Client: The target is a TIGR03618 family F420-dependent PPOX class oxidoreductase from Saccharothrix.

Target sequence: MVGIGMVPETHRDLLDVQTAVLATVGEDGRPQVTATWFYYDAVDDRLKLWLLDNRQKTRNMRANPRVTLFILDPRNQFRTLEIRAEARLAPDPDLVLERRIAPKYGIPDFRMFDGEGDTRSAVTLTVVKVNALDLAPPEWEDVAPR

Starting minibinder: GVPPVTLAAAVGVAVYKIYGLYVAKEKQGRKPTPEELEREIEKALASMDIIMKNGASVVPPDIFDDEELQRDIADFLRRH

The predicted pose of the binder on its target:
Amino acid sequence: MVGIGMVPETHRDLLDVQTAVLATVGEDGRPQVTATWFYYDAVDDRLKLWLLDNRQKTRNMRANPRVTLFILDPRNQFRTLEIRAEARLAPDPDLVLERRIAPKYGIPDFRMFDGEGDTRSAVTLTVVKVNALDLAPPEWEDVAPR
Amino acid sequence: GVPPVTLAAAVGVAVYKIYGLYVAKEKQGRKPTPEELEREIEKALASMDIIMKNGASVVPPDIFDDEELQRDIADFLRRH
């Protein structure tokens, strides 16, 4: 099992949050942690990133494909989803992935924000291990202050 | 009222586009042509309009994750 089938049903809604934390490791063994957009692609049952090629996180993934994607429930700090995965990077000159990701974030395309001459790579994450946490079960939510 | 983070994102994108163009061309030994600059300004203004209308959440976070470009822009501004 290598797709999102490893993510429990109780946490699949977290794949819809806007921003995840991506941990990568470079050639020097030093971890880098950054915010990233991400997308669940039903076509191949994989998580995808659409990243600028000239970023340290992207260079890290080319050197070491082992990554962690971490999602914190914005409404519950004790509800988290840690996805340990292996990254594969590929060009996408027809912008197939961009057209699938852009609607999630409400933009027409990424090139309106990218710099002149910037390129992006499609990053496909194959899930290796999932750790899903929920210390605040639903009955606790009913008594929480608003 | 425009939220401060929305204004910061819009200005940040514009700064990266405009000064990024100058930095990139300086590495090629030249300044941008008037046509290159006009095109980039039009893109920057369009980007700012989208951000101001929709909020900072429409900007991909990796736009600003470029330590080398930040340093190159700062160095450029000190020289000019």

Consultant: All structures and binding outcomes discussed here are computed, and none is measured.

Client: What happens in a round that edits the binder with R39V, E40K, V58T and V59Q?

Consultant: It underperforms the starting design badly in silico, with no reliable binding pose. Binder loop residue V58 rests against target I107, and V59 grazes target W37 and F113. Making both polar may suit this greasy patch poorly, but the helix 2 edits at 39 and 40 could also matter. The start remains the template.

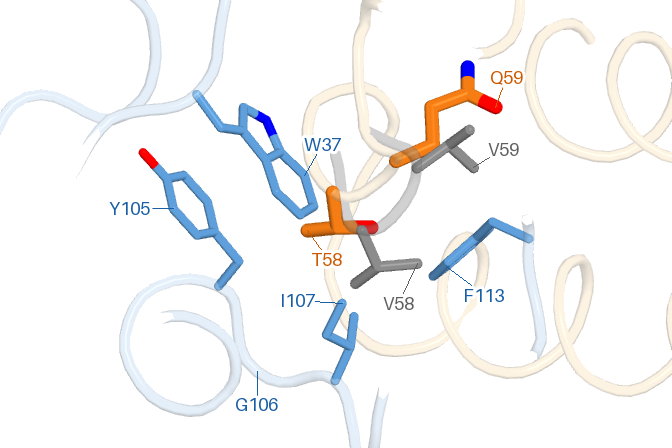
Binder edits V58T and V59Q near target W37, I107 and F113, with old side chains gray, new ones orange and target residues blue. Each close-up shows one of several predicted models, with close polar atoms joined by dashes; the text follows the consensus of the predictions, so the two can differ.

Client: What about K17Y, in helix 1?

Consultant: It ties with the template in silico and is not kept. Like lysine, tyrosine lies against target F113 and hydrogen-bonds to the nearby backbone, now at M112 and F113 instead of M112 and D114. Binder V58 and V59 gain contact with F113 while K43 loses its salt bridge to target E116, perhaps an even trade.

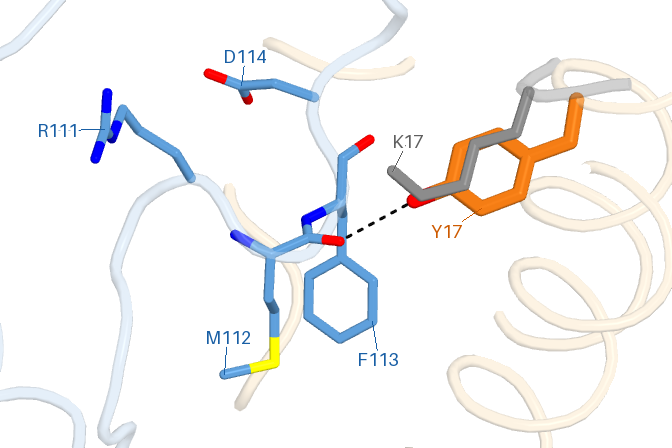
K17Y beside target M112, F113 and D114.

Client: And I63L, in helix 3?

Consultant: This outperforms the template by a wide margin in silico and replaces it. Leucine keeps the backbone hydrogen bond to target R55 and the contact with F113, but leaves D114. Binder Y16 now sits against D114 and hydrogen-bonds to target R55 and D118. Moving the side chain's branch point may let Y16 settle in, apparently outweighing lost salt bridges from binder K43 and D66.

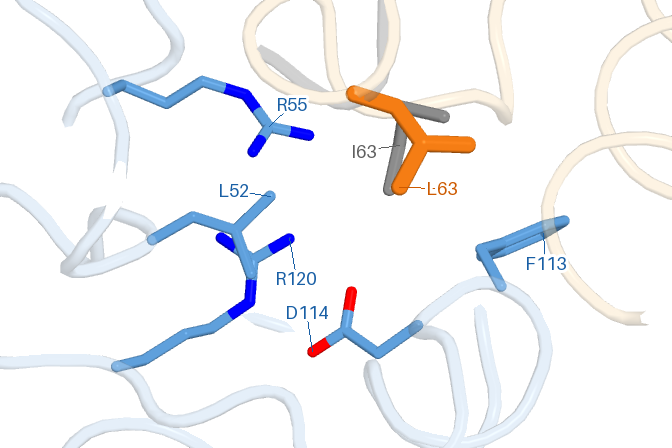
I63L among target R55, F113 and D114.

Client: How does I50F do, in helix 2?

Consultant: It comes out about level in silico, so the template stays. Isoleucine touches only target M112, whereas the ring also covers I107, P108 and F113. However, binder D62 loses its hold on target L52, and P60 on target F110, which may cancel the benefit.

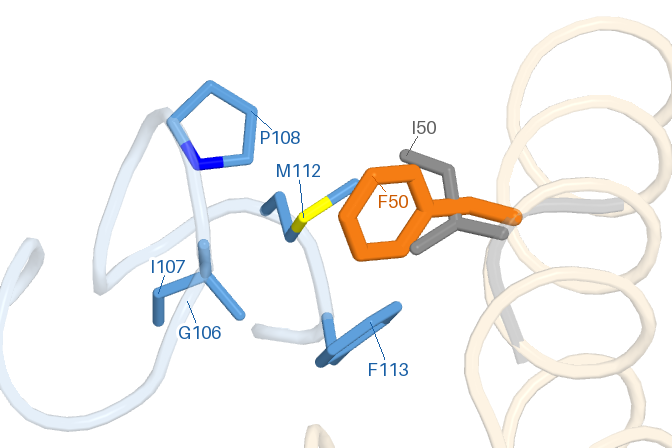
I50F near target I107, P108, M112 and F113.

Client: Suppose we combine Y16R, P60L, D62S and L63F?

Consultant: The combination heavily underperforms in silico, and no dependable complex emerges. It alters Y16's hydrogen-bonding side chain, P60's fit against target W37, F110 and F113, D62's salt bridge to target R120, and the leucine at 63. No single edit can be blamed.

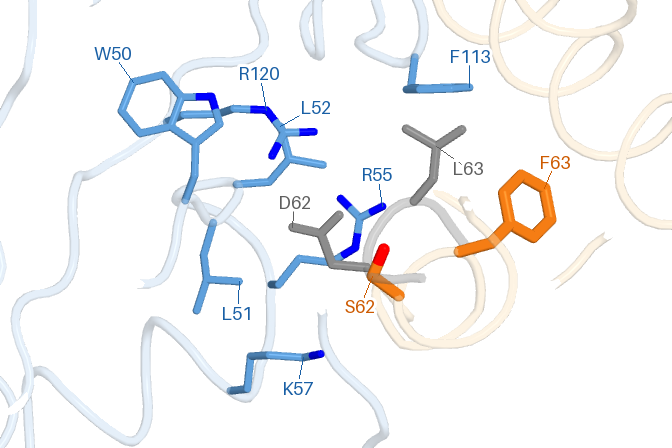
D62S and L63F near target L52, R55, F113 and R120.

Client: What does D62W do alone?

Consultant: In silico it underperforms severely, leaving the pose uncertain. This helix 3 aspartate pairs with target R120 and hydrogen-bonds to the backbone of target L52. Tryptophan is uncharged and much bulkier, so it probably cannot fill that role.

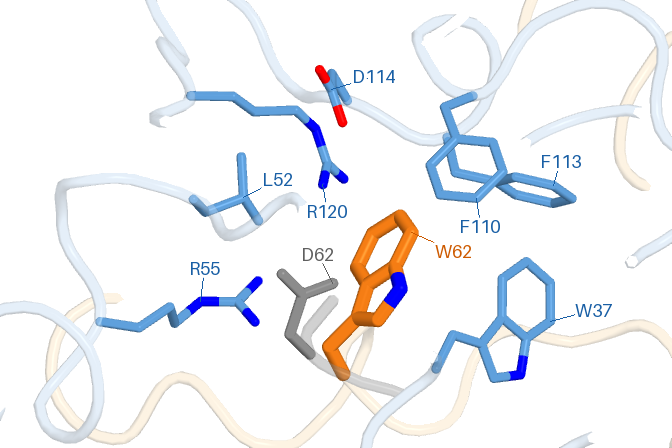
D62W near target L52, R55 and R120.

Client: How about S57N, V58K, P60L and D65T?

Consultant: They underperform by a long way in silico, without a trustworthy pose. In the template, the edited loop touches target Q18, I107 and the aromatic patch, while binder D65 pairs with target K57. Losing proline's rigidity or that charge pair could hurt, but the effects are inseparable here.

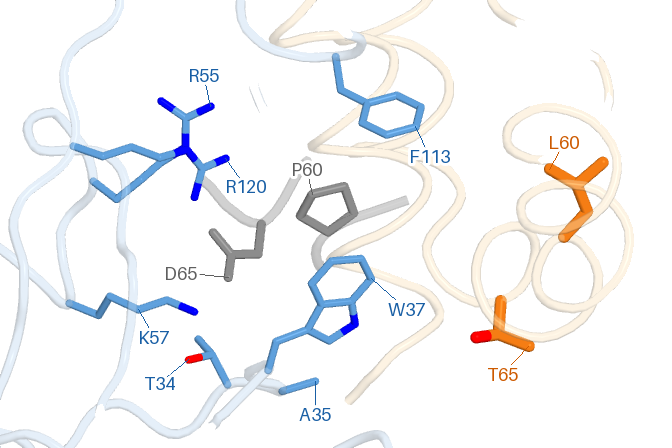
P60L and D65T, laid onto the earlier design's pose, near target W37, K57 and F113.

Client: What comes of K17E, G20D, I51V and L63N?

Consultant: The set sharply underperforms in silico. Binder N63 gives up nonpolar contact with target F113 for hydrogen bonds to its backbone and to D114 and R120. Binder E17 loses lysine's bonds to the target backbone, D20 brings negative charge near target D118, and V51 still touches F113. Charge repulsion and the cost of burying polar groups may outweigh the new bonds.

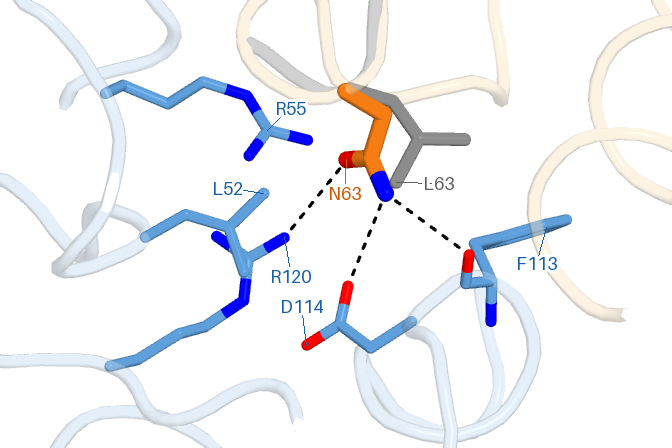
L63N among target R55, F113, D114 and R120.

Client: And P61K?

Consultant: It underperforms drastically in silico, and the binder finds no convincing placement. Binder P61 starts helix 3 and nestles against target A35, T36 and W37. A long, charged lysine probably matches neither that snug fit nor proline's control of the backbone.

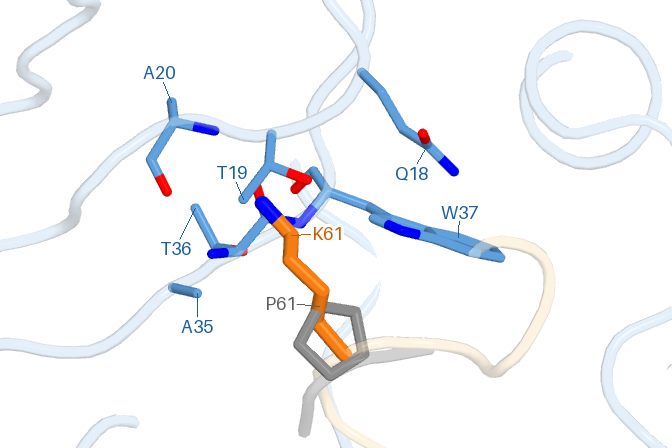
P61K, laid onto the earlier design's pose, beside target A35, T36 and W37.

Client: What about Y16Q, S47E, D62E and D65N together?

Consultant: This variant greatly underperforms in silico, with no credible pose to inspect. The edits remove Y16's ring, enlarge the serine bonded to target M112's backbone, lengthen the acid facing target R120 and neutralize the partner of target K57. Any of these could contribute.

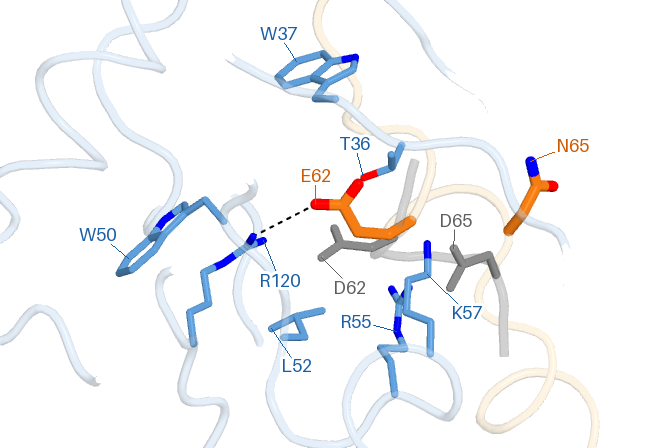
D62E and D65N near target L52, K57 and R120.

Client: How does D62Q fare?

Consultant: Glutamine underperforms markedly in silico. It shifts to target T36 and the backbone of W37, abandoning aspartate's links to L52, R55 and R120. Binder D66 also loses its salt bridge to target R59. Polarity alone seems insufficient at 62.

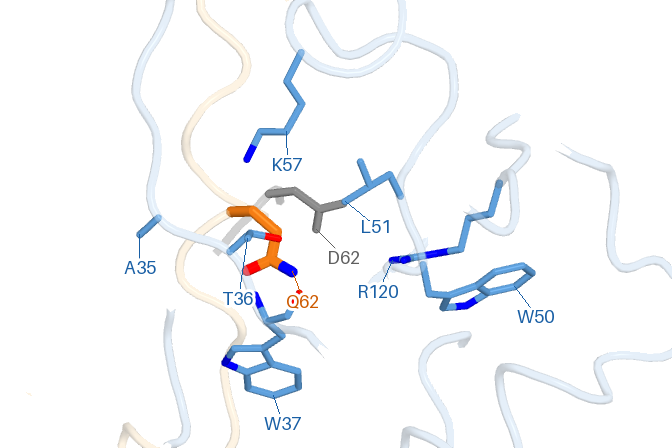
D62Q near target T36, W37 and R120.

Client: What if we make K17V, L21R, L63V and D66E?

Consultant: Together they underperform by a large margin in silico. Binder V17 has no lasting target contact, V63 no longer reaches target F113, and R21 only brushes the target. Binder E66 still lies against target R55 but loses the bonds to Q56 and R59. These losses plausibly add up.

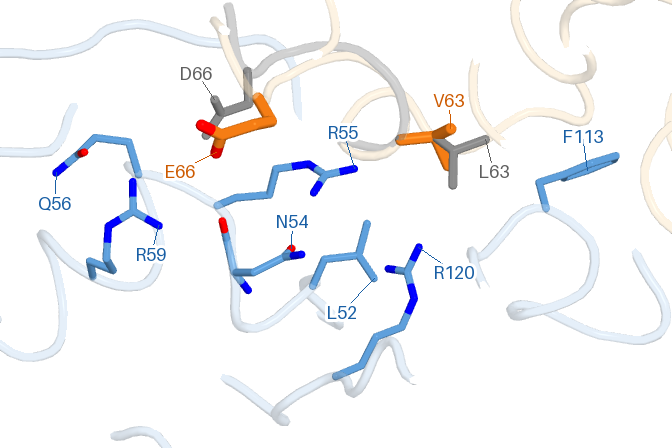
L63V and D66E near target R55, Q56, R59 and F113.

Client: And D66H by itself?

Consultant: In silico, histidine underperforms steeply. The aspartate, in the loop after helix 3, rests on target R55, hydrogen-bonds to Q56's backbone and pairs with R59. Histidine holds none of these contacts, suggesting that this positive patch prefers a short acid.

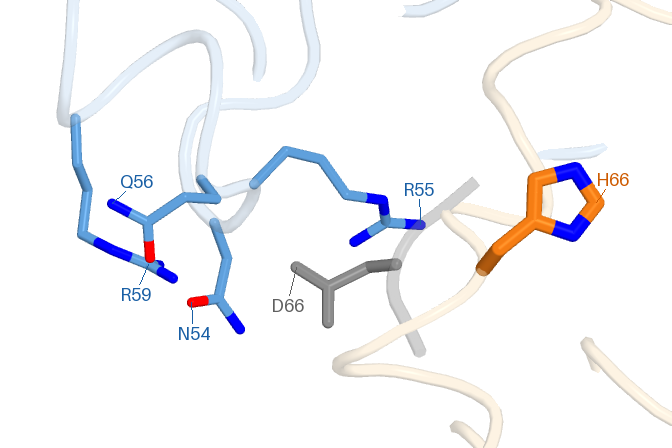
D66H beside target R55, Q56 and R59.

Client: How do G12A, V58I, D62E and L63I turn out?

Consultant: They plainly underperform in silico. Binder E62 keeps the salt bridge to target R120 but loses L52, so charge may be only part of aspartate's job. Binder I63 and P60 lose target F113, although I58 gains it, and position 12 still makes no lasting contact. The group also undoes I63L, so D62E cannot be judged alone.

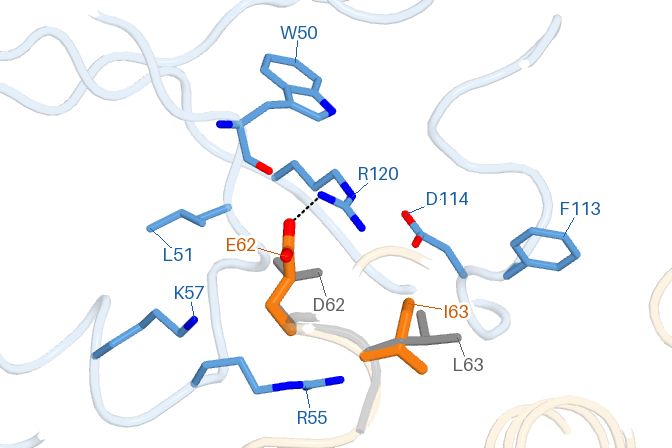
D62E and L63I near target R55, F113 and R120.

Client: What about G20Q, I50F, M52L and V58A?

Consultant: This group clearly outperforms in silico and becomes the template. Binder Q20, in helix 1, reaches target G115 and hydrogen-bonds to D118, where glycine offered almost nothing. Binder F50 spreads over target I107, P108, M112 and F113, this time with D62's contacts intact. Binder A58 only skims I107, and position 52 stays off the interface. Since I50F alone ties, the gain probably involves the other edits, though none is isolated.

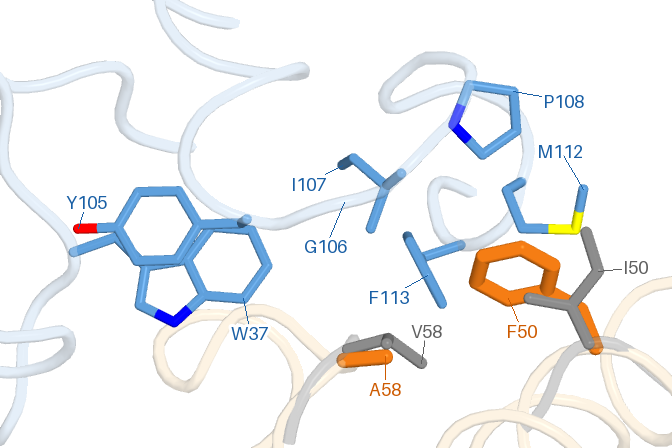
I50F and V58A near target I107, P108, M112 and F113.

Client: And L63Y?

Consultant: Tyrosine distinctly underperforms the new template in silico. It keeps target F113 and adds contacts with L52, D114 and R120, but loses the backbone hydrogen bond to R55. Binder Y16 comes off D114, and K17 off F113. The larger ring may crowd its neighbors.

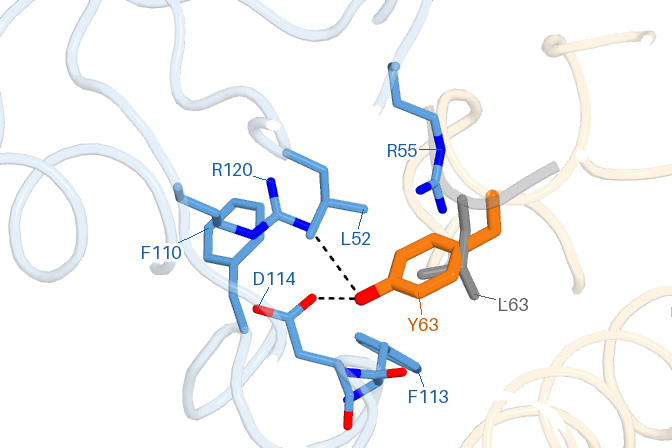
L63Y among target L52, F113, D114 and R120.

Client: What does D62W do on this template?

Consultant: It underperforms heavily in silico here too. A pose is predicted, with the ring against target W50, L51 and L52 and a hydrogen bond to W50's backbone. The bond to L52's backbone and the R120 salt bridge are gone, and the added surface apparently cannot replace them.

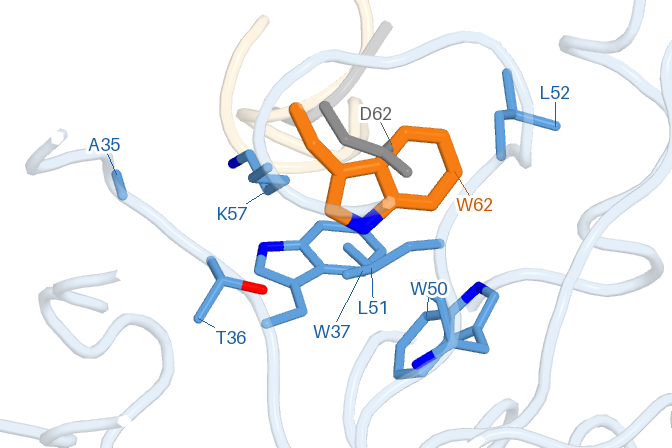
D62W beside target W50, L51 and L52.

Client: How about S47D, in helix 2?

Consultant: It falls far behind, underperforming in silico. Serine touches target M112 and hydrogen-bonds to its backbone, whereas aspartate just lies against F113. Binder K17 also trades its bonds to target R111 and D114 for one to M112. Aspartate cannot donate serine's hydrogen bond, and its charge likely sits poorly on this nonpolar surface.

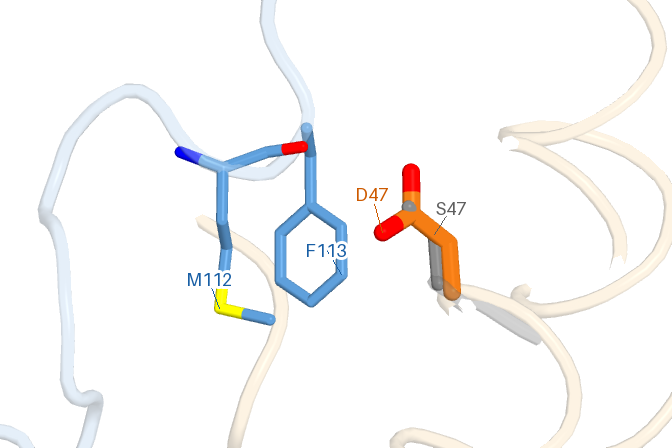
S47D beside target M112 and F113.

Client: And V13L, A24P, D62N and D65R?

Consultant: They underperform severely in silico, yielding no reliable pose. Binder V13 and A24 normally touch target F113 and E116. Proline could distort helix 1, N62 lacks the charge for target R120, and R65 would face the like-charged target K57. Which matters most is unresolved.

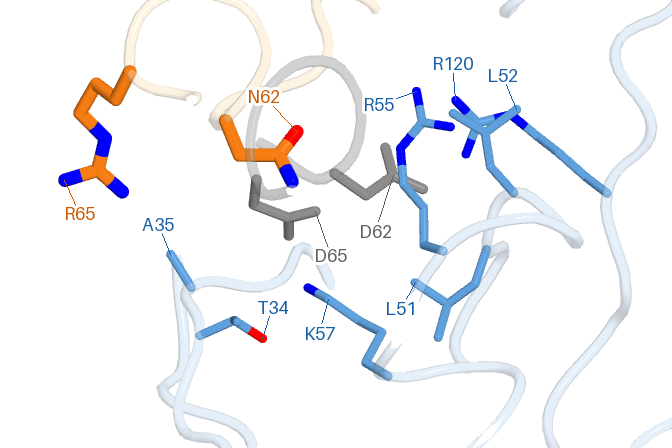
D62N and D65R, laid onto the earlier design's pose, near target L52, K57 and R120.

Client: Which design is best overall?

Consultant: The one carrying I63L plus G20Q, I50F, M52L and V58A. It far outperforms the start in silico, and its interface is predicted with confidence.

Final sequence: GVPPVTLAAAVGVAVYKIYQLYVAKEKQGRKPTPEELEREIEKALASMDFILKNGASAVPPDLFDDEELQRDIADFLRRH

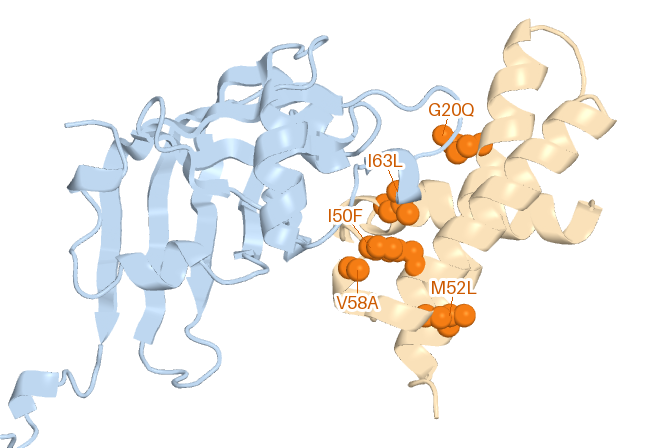
The whole final complex, with the target pale blue, the binder pale orange and side chains that differ from the start as orange spheres.

Client: So what does this target want from a binder?

Consultant: The predictions favor nonpolar cover around target F113, from binder V13, I51, V59, P60 and L63, with either isoleucine or phenylalanine at 50. They favor compact P61 against target A35 to W37, and leucine at 63 over isoleucine or tyrosine.

They also favor acids facing the target's positive residues: D62 for R120, D66 for R55 and R59, and, on weaker evidence, D65 for K57. Hydrogen bonds complete the modelled interface, from binder S47 and K17 to the target backbone around M112, and from Y16 and Q20 to target D118. Tyrosine is tolerated at 17.

The predictions argue against replacing the aspartates at 62 and 66, putting lysine at 61 or an acid at 47, and adding bulk that gains contacts at the expense of these anchors.